Researcher: The surface this antibody Fv covers is a patch of strands and loops, edged by helices, on a 3-hydroxyacyl-ACP dehydratase from Elusimicrobiaceae.

The target sequence is: MSLETALKNCFTGRRENRFLYLIPPGFPAFEGHFPGNPLLPAVCQTGLCADALSRQEGKPLEISAVARAKFMRPVLPGAQVQITLTPRPDGKTLCELADPISGQKFSQIIVQVKERV

The starting heavy and light chains are: VH: QVQLQESGPGLVAPSQSLSITCTVSGFSLTDNAVNWVRQPPGKGLEWLGMINPVGVTYYNSALKSRLSISKDNSKSQVFLKMNSLHTDDTARYYCARQDYSSMAYWGQGTTLTVSS VL: DIVLTQSPASLSASVGETVTITCRASGNVRNQLAWYQQKQGKSPQLLVYYYNKLADGVPSRFSGSGSGTQYSLKINSLQPEDFGSYYCQHSLNFPRTFGGGTKLEIK

Computed backbone of the complex, before any changes:
């Protein structure tokens, strides 16, 4: 199973521009990243952003550029991650990743996407 | 408004199969996960499984070999199947919509009796 | 699998009393614990989610607390309508599991 498919399978719900994911403790990307201190890699967080955008637009999208990424708190095994998508004037999208219940912010990632052919 | 309603056969013989349908309204199965929970008479709640918006299923570890959860998004229906029924499977069966990680909306349940 | 052990299994109390029900998890559930109330003949209803958040419409006399493996549901100033069964449930991972329940009877 590809990492992309594994991330898509974490999707648990949507409300308007908010997309909810559950990252199970056994999610493959935690292995080796890092022993004794498992954290969700940044590439997985941008992958979730691509999935959320693809769901919003109703077509397959992929990240063509990451213009900015700020990581404030680690995404730990078992975390709920809400992704809020906000369009920007420059045509890019701000992806805000947060715990939907506690309000703790994980990351803010500004992405540019393109349609996957 | 969010509603869930279970329907099933009511009475089934041992060794046969159960099929229960959860019909939902007020929300989309492509945007929401649905859980199944049962309760034997006079006993506690037992989580059976969940199906998420993309169709990924998770099951109770002890029942996994006998359970199957599926859905039809266009009909707004979720299906619970259980094979090889035993009298201990007699219970009230509920479906419930997941909000975040909790079951905020429940159906009224349907009773299954497994008896010869 | 995470096992949830509730105590007490049953409890009798008078209207106006304060009661506490506990839920012990076999592993750290990271505050991903919910409480449900079930009145006789009715479907379960969500009371508390994420260990201490009240669901919509739940009276403030209910409160949840705890961390790690130890969680509690407290009911202040017990009312006649609080009679019924209470279940904890974790949502850290799969499978989900419920505690064995606590039956609350009004004296």
């Amino acid at each position: 199973m590809s990492l992309e498919t594994a991330l898509k399978n974490c999707f648990t719900g949507r409300r308007e521009n908010r997309f909810l994911y559950l990252i199970p403790p056994g999610f493959p990307a935690f292995e080796g990243h890092f022993p004794g201190n498992p954290l969700l890699p940044a590439v997985c967080q941008t992958g979730l952003c691509a999935d959320a955008l693809s769901r919003q637009e109703g077509k397959p999208l992929e990240i063509s550029a990451v213009a900015r990424a700020k990581f404030m708190r680690p995404v730990l095994p078992g975390a709920q991650v809400q992704i809020t998508l906000t369009p920007r004037p420059d045509g890019k999208t701000l992806c805000e990743l947060a715990d939907p219940i506690s309000g703790q912010k994980f990351s803010q990632i500004i992405v540019q996407v393109k349609e996957r052919v | 408004q969010v509603q869930l309603q279970e329907s099933g056969p009511g009475l089934v013989a041992p060794s046969q199969s159960l099929s229960i349908t959860c019909t939902v309204s007020g929300f989309s199965l492509t945007d929401n996960a649905v859980n199944w929970v049962r309760q034997p008479p006079g006993k506690g709640l037992e989580w059976l499984g969940m199906i998420n918006p993309v169709g990924v299923t998770y099951y109770n570890s002890a029942l996994k070999s006998r359970l199957s959860i599926s859905k039809d998004n266009s009909k707004s229906q979720v299906f619970l199947k259980m094979n090889s029924l035993h009298t201990d499977d007699t219970a009230r069966y509920y479906c419930a919509r997941q909000d975040y990680s909790s079951m905020a909306y429940w159906g009224q349940g349907t009773t299954l009796t497994v008896s010869s | 699998d995470i096992v949830l052990t509730q105590s007490p299994a049953s409890l009798s109390a008078s209207v106006g009393e304060t009661v506490t029900i506990t839920c012990r998890a076999s592993g750290n559930v990271r505050n991903q614990l919910a409480w449900y109330q079930q009145k006789q003949g009715k479907s379960p209803q969500l009371l508390v989610y994420y260990y201490n958040k009240l669901a919509d419409g739940v009276p403030s006399r209910f409160s949840g607390s705890g961390s790690g493996t130890q969680y509690s549901l407290k009911i202040n100033s017990l009312q006649p309508e609080d009679f019924g069964s209470y279940y904890c449930q974790h949502s850290l991972n799969f499978p989900r599991t419920f505690g064995g329940g606590t039956k609350l009877e009004i004296k």

With each chain numbered sequentially, what sits where?

Modeller: The heavy chain covers target N9 to R15 and reaches L20, P100 and I101. The light chain meets target L22, P25, P77, G78, I101 and S102. All structures and binding changes here are computed predictions, not experimental observations.

Researcher: The first trial is heavy V54->D, in CDR-H2. What happens?

Modeller: The modelled interaction is essentially unchanged. Valine rests against target N9, whereas aspartate forms a salt bridge with target R55. The gain and loss may cancel, and the starting design remains the parent sequence, our running best.

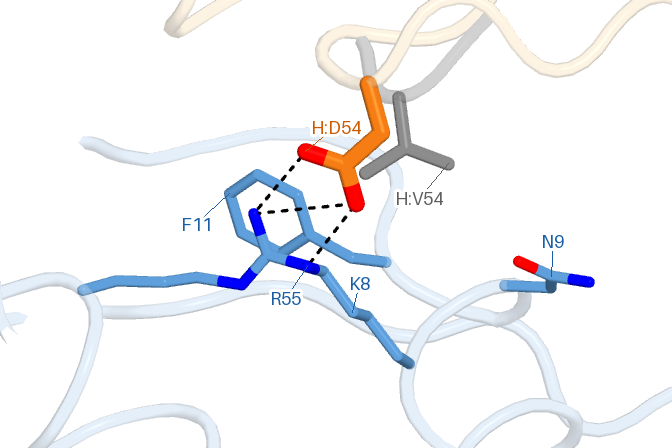
Heavy V54->D near target K8, N9 and R55, with the old side chain gray, the new one orange and target residues blue. These views use one predicted model apiece and draw its polar contacts as dashes; some don't hold up in repeat predictions, and the text doesn't count them.

Researcher: What about heavy Y100->F, in CDR-H3?

Modeller: It ranks worse. Tyrosine lies against target L20, P100 and I101, and phenylalanine keeps L20 and P100 but loses I101. Only the hydroxyl differs, so that group may help position the ring.

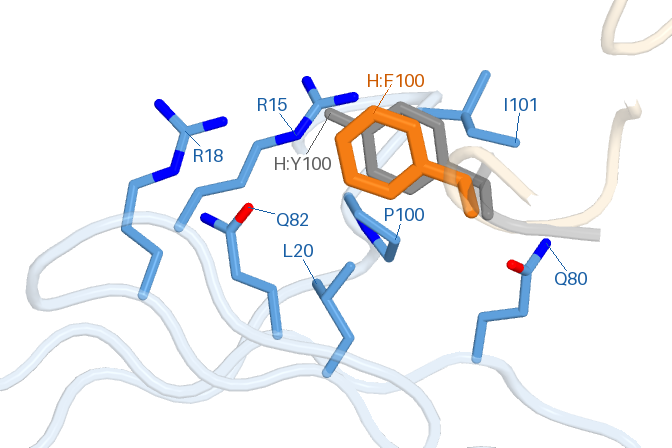
Heavy Y100->F with target R18, L20, P100 and I101.

Researcher: And heavy N52->K, in CDR-H2?

Modeller: That is predicted to be very harmful. Asparagine hydrogen-bonds to the backbone of target N9 and F11, while the lysine variant cannot be placed reliably. A long, charged side chain probably cannot replace a short amide so close to the backbone.

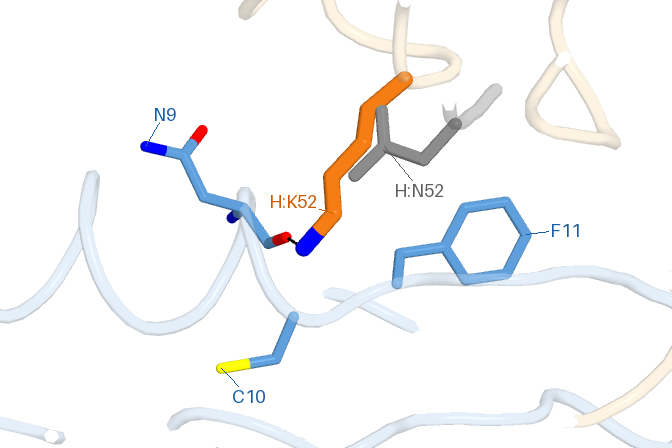
Heavy N52->K beside target N9, C10 and F11.

Researcher: How does heavy D99->N fare, in CDR-H3?

Modeller: It is predicted to be harmless, but no improvement, so D99 stays. The salt bridge with target R15 becomes a hydrogen bond, suggesting that a neutral polar partner serves about as well here.

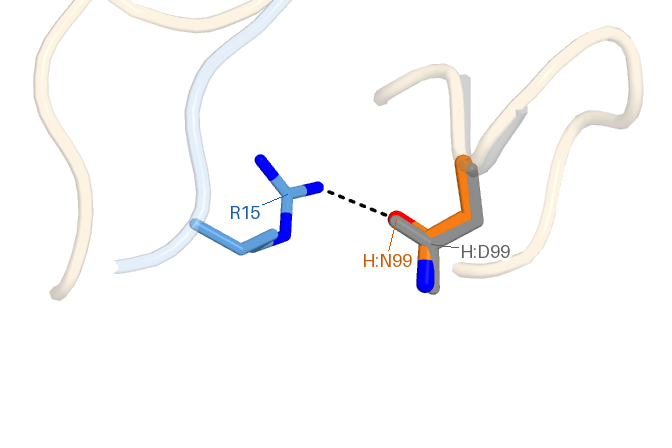
Heavy D99->N beside target R15.

Researcher: What does light R30->M do, in CDR-L1?

Modeller: The modelled interaction gets weaker. Arginine donates a hydrogen bond to the backbone of target P77. Methionine has no donor in its side chain and makes no lasting contact, which likely explains the loss.

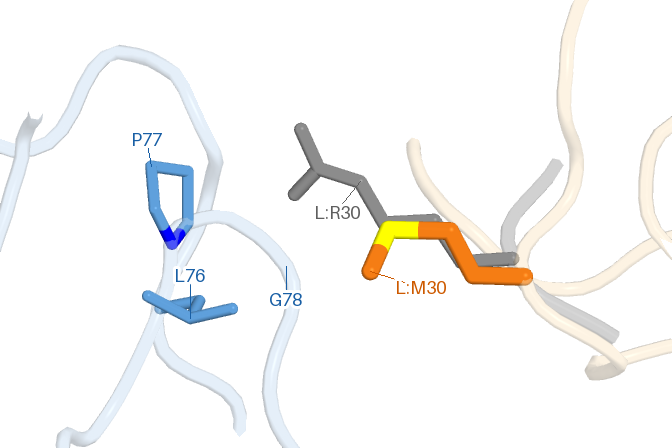
Light R30->M near target L76, P77 and G78.

Researcher: What comes of heavy V54->E?

Modeller: It ranks better and enters the parent sequence. Where valine leans on target N9, glutamate lies along target K8 and forms salt bridges with K8 and R55. It is one methylene longer than aspartate, which seems to bring both of these helix residues within reach.

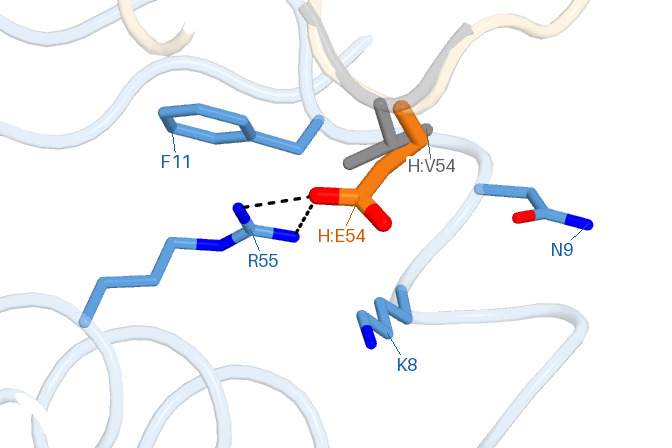
Heavy V54->E with target K8, N9 and R55.

Researcher: With E54 in place, what about light Q32->R, in CDR-L1?

Modeller: It ranks about level and is not kept. In this parent, glutamine only grazes target G78 and Q80, and arginine similarly brushes G78 and A79. The added charge apparently finds no partner.

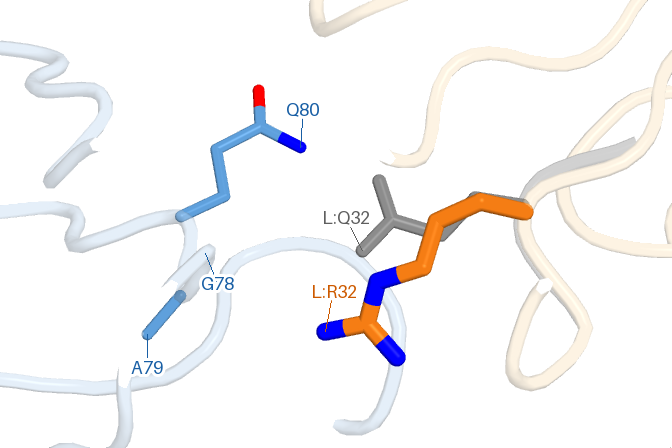
Light Q32->R near target G78, A79 and Q80.

Researcher: And heavy N32->F, in CDR-H1?

Modeller: It ranks far worse than the parent sequence. Asparagine hydrogen-bonds to target R15, whereas the ring settles against target R14. Elsewhere, light Q32 gains a hydrogen bond to target Q80 and contact with I101, light K53 loses I101, and heavy R97 leaves the like-charged R15. These mixed shifts do not clearly explain so large a drop.

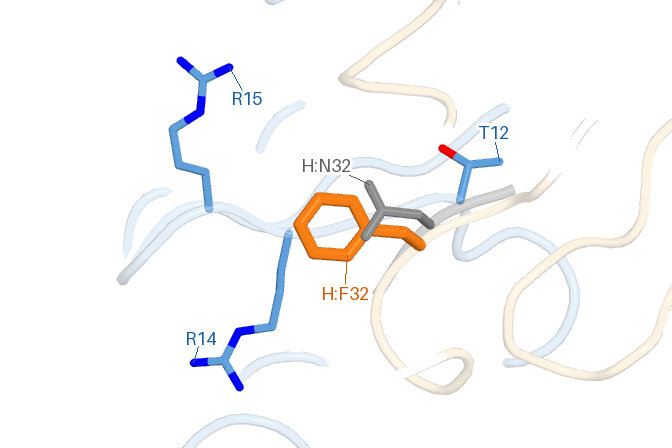
Heavy N32->F with target T12, R14 and R15.

Researcher: What is the effect of heavy Y100->G?

Modeller: It is expected to hurt badly. The ring covers target L20 and P100 in this parent, while glycine scarcely reaches L20. Heavy N32 also loses its hydrogen bond to target R15, though light Q32 gains one to Q80. Removing the side chain probably leaves a hydrophobic patch unfilled.

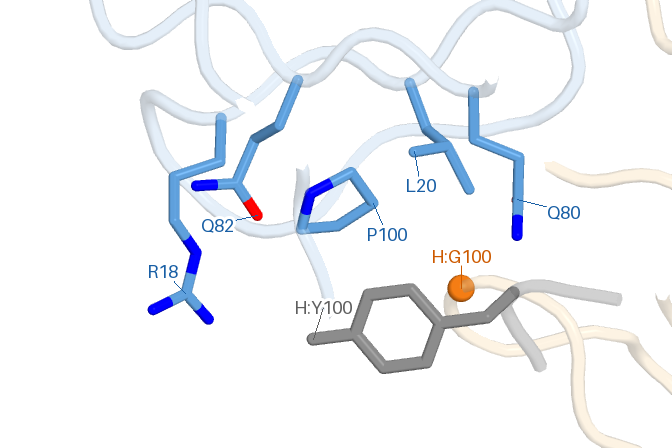
Heavy Y100->G near target L20, Q80 and P100.

Researcher: How about heavy E54->F?

Modeller: The modelled interaction gets much weaker. Glutamate pairs with target K8 and R55, and with phenylalanine no dependable binding arrangement emerges. Lost charge is unlikely to be the whole reason, since valine is tolerated, so the ring's bulk may matter too.

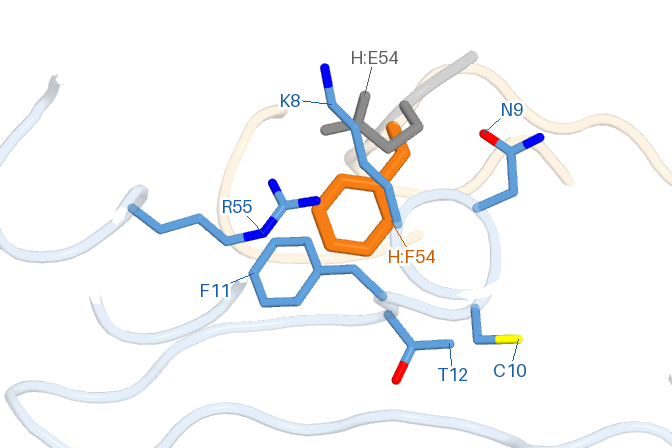
Heavy E54->F laid onto the earlier design's pose, near target K8, N9 and R55.

Researcher: What does light R30->Y give?

Modeller: A far worse ranking. Arginine bonds to the backbone of target P77, but the tyrosine variant's placement is uncertain. Taken with methionine, this suggests the site prefers a long, flexible hydrogen-bond donor.

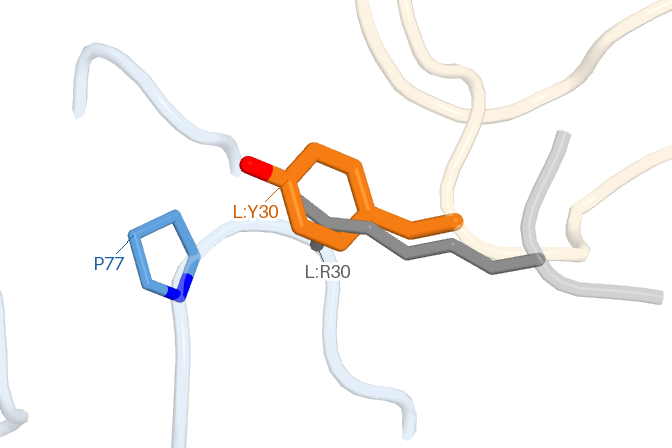
Light R30->Y beside target P77.

Researcher: And light Y50->L, in CDR-L2?

Modeller: This substitution is predicted to do serious harm. Tyrosine sits against target I101, and with leucine the complex has no trustworthy pose. Hydrophobicity alone seems insufficient, perhaps because a flat ring covers the isoleucine better.

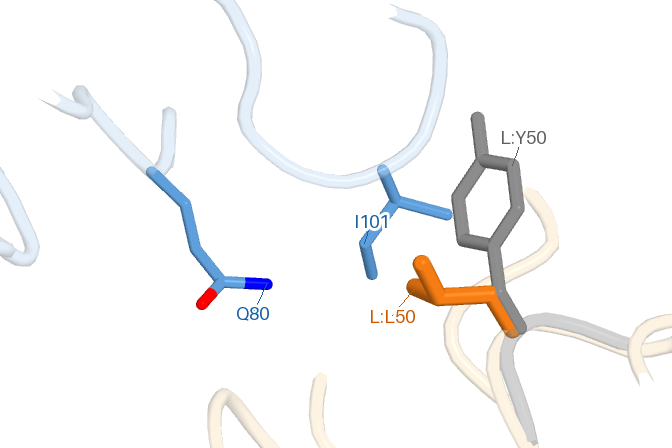
Light Y50->L laid onto the earlier design's pose, near target Q80 and I101.

Researcher: Where does heavy P53->N, in CDR-H2, land?

Modeller: It ranks much worse. Proline nestles against target F11 and T12, while the asparagine variant has no convincing placement. Proline may both supply nonpolar contact and hold the loop in shape for its neighbours, N52 and E54.

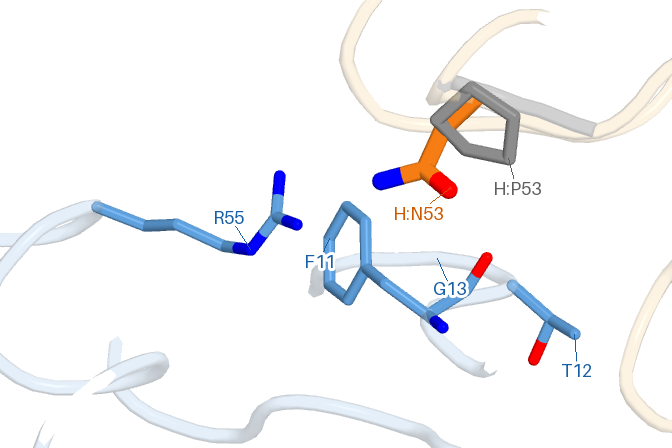
Heavy P53->N laid onto the earlier design's pose, near target F11, T12 and G13.

Researcher: What about heavy A33->V, in CDR-H1?

Modeller: It is expected to help, and joins E54 in the parent sequence. Alanine hardly reaches target T12, whereas valine fits against it, plausibly filling a small gap. Heavy D31 also gains a backbone hydrogen bond to target R15.

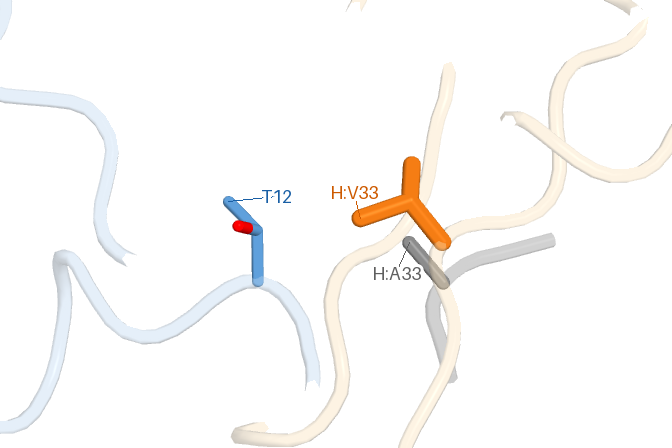
Heavy A33->V beside target T12.

Researcher: What does heavy N32->F do in this parent?

Modeller: Here the modelled interaction gets stronger, and the substitution is kept. The hydrogen bond to target R15 gives way to a ring lying against that arginine. Heavy Y100 gains a hydrogen bond to target R18, and light Y50 gains contact with S102. Heavy D31 loses its hold on target R14, and heavy R97 no longer sits near R15's like charge. Only V33 distinguishes this variant from the earlier F32 trial, so the valine may steer the ring toward R15 instead of R14.

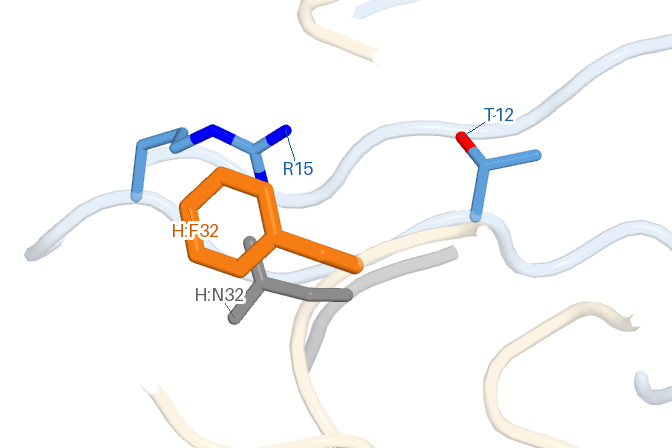
Heavy N32->F with target T12 and R15.

Researcher: Which design comes out best overall?

Modeller: The one with heavy N32->F + A33->V + V54->E. It ranks far better than the start, with a confidently predicted interface.

Its sequences are: VH: QVQLQESGPGLVAPSQSLSITCTVSGFSLTDFVVNWVRQPPGKGLEWLGMINPEGVTYYNSALKSRLSISKDNSKSQVFLKMNSLHTDDTARYYCARQDYSSMAYWGQGTTLTVSS VL: DIVLTQSPASLSASVGETVTITCRASGNVRNQLAWYQQKQGKSPQLLVYYYNKLADGVPSRFSGSGSGTQYSLKINSLQPEDFGSYYCQHSLNFPRTFGGGTKLEIK

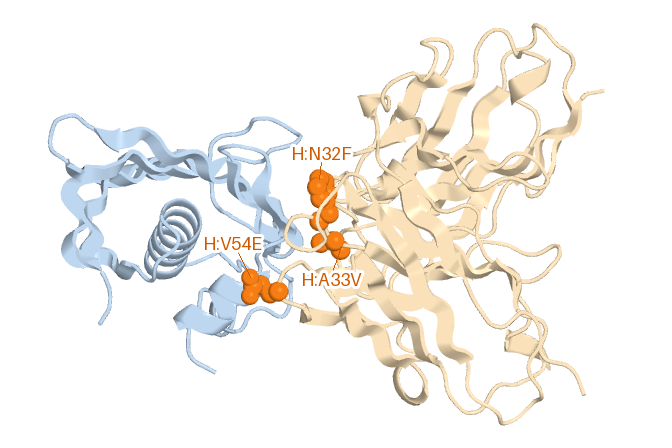
The final complex, with the target pale blue, the binder pale orange and side chains that differ from the start as orange spheres.

Researcher: So what does this target want from a binder?

Modeller: The predictions favor glutamate at heavy 54, long enough to reach target K8 and R55, beside heavy N52 for backbone hydrogen bonds and heavy P53 against target F11 and T12. They favor valine at heavy 33 against T12 and, with that valine present, phenylalanine at heavy 32 against target R15. Tyrosines at heavy 100 and light 50 suit the hydrophobic patch of target L20, P100 and I101, and light R30 suits the backbone at target P77.

Heavy 99 and light 32 tolerate the alternatives tried. The predictions argue against trimming or replacing those tyrosines, putting rings at heavy 54 or light 30, and swapping out heavy N52 or P53. They also warn against judging heavy 32 apart from its neighbour at 33.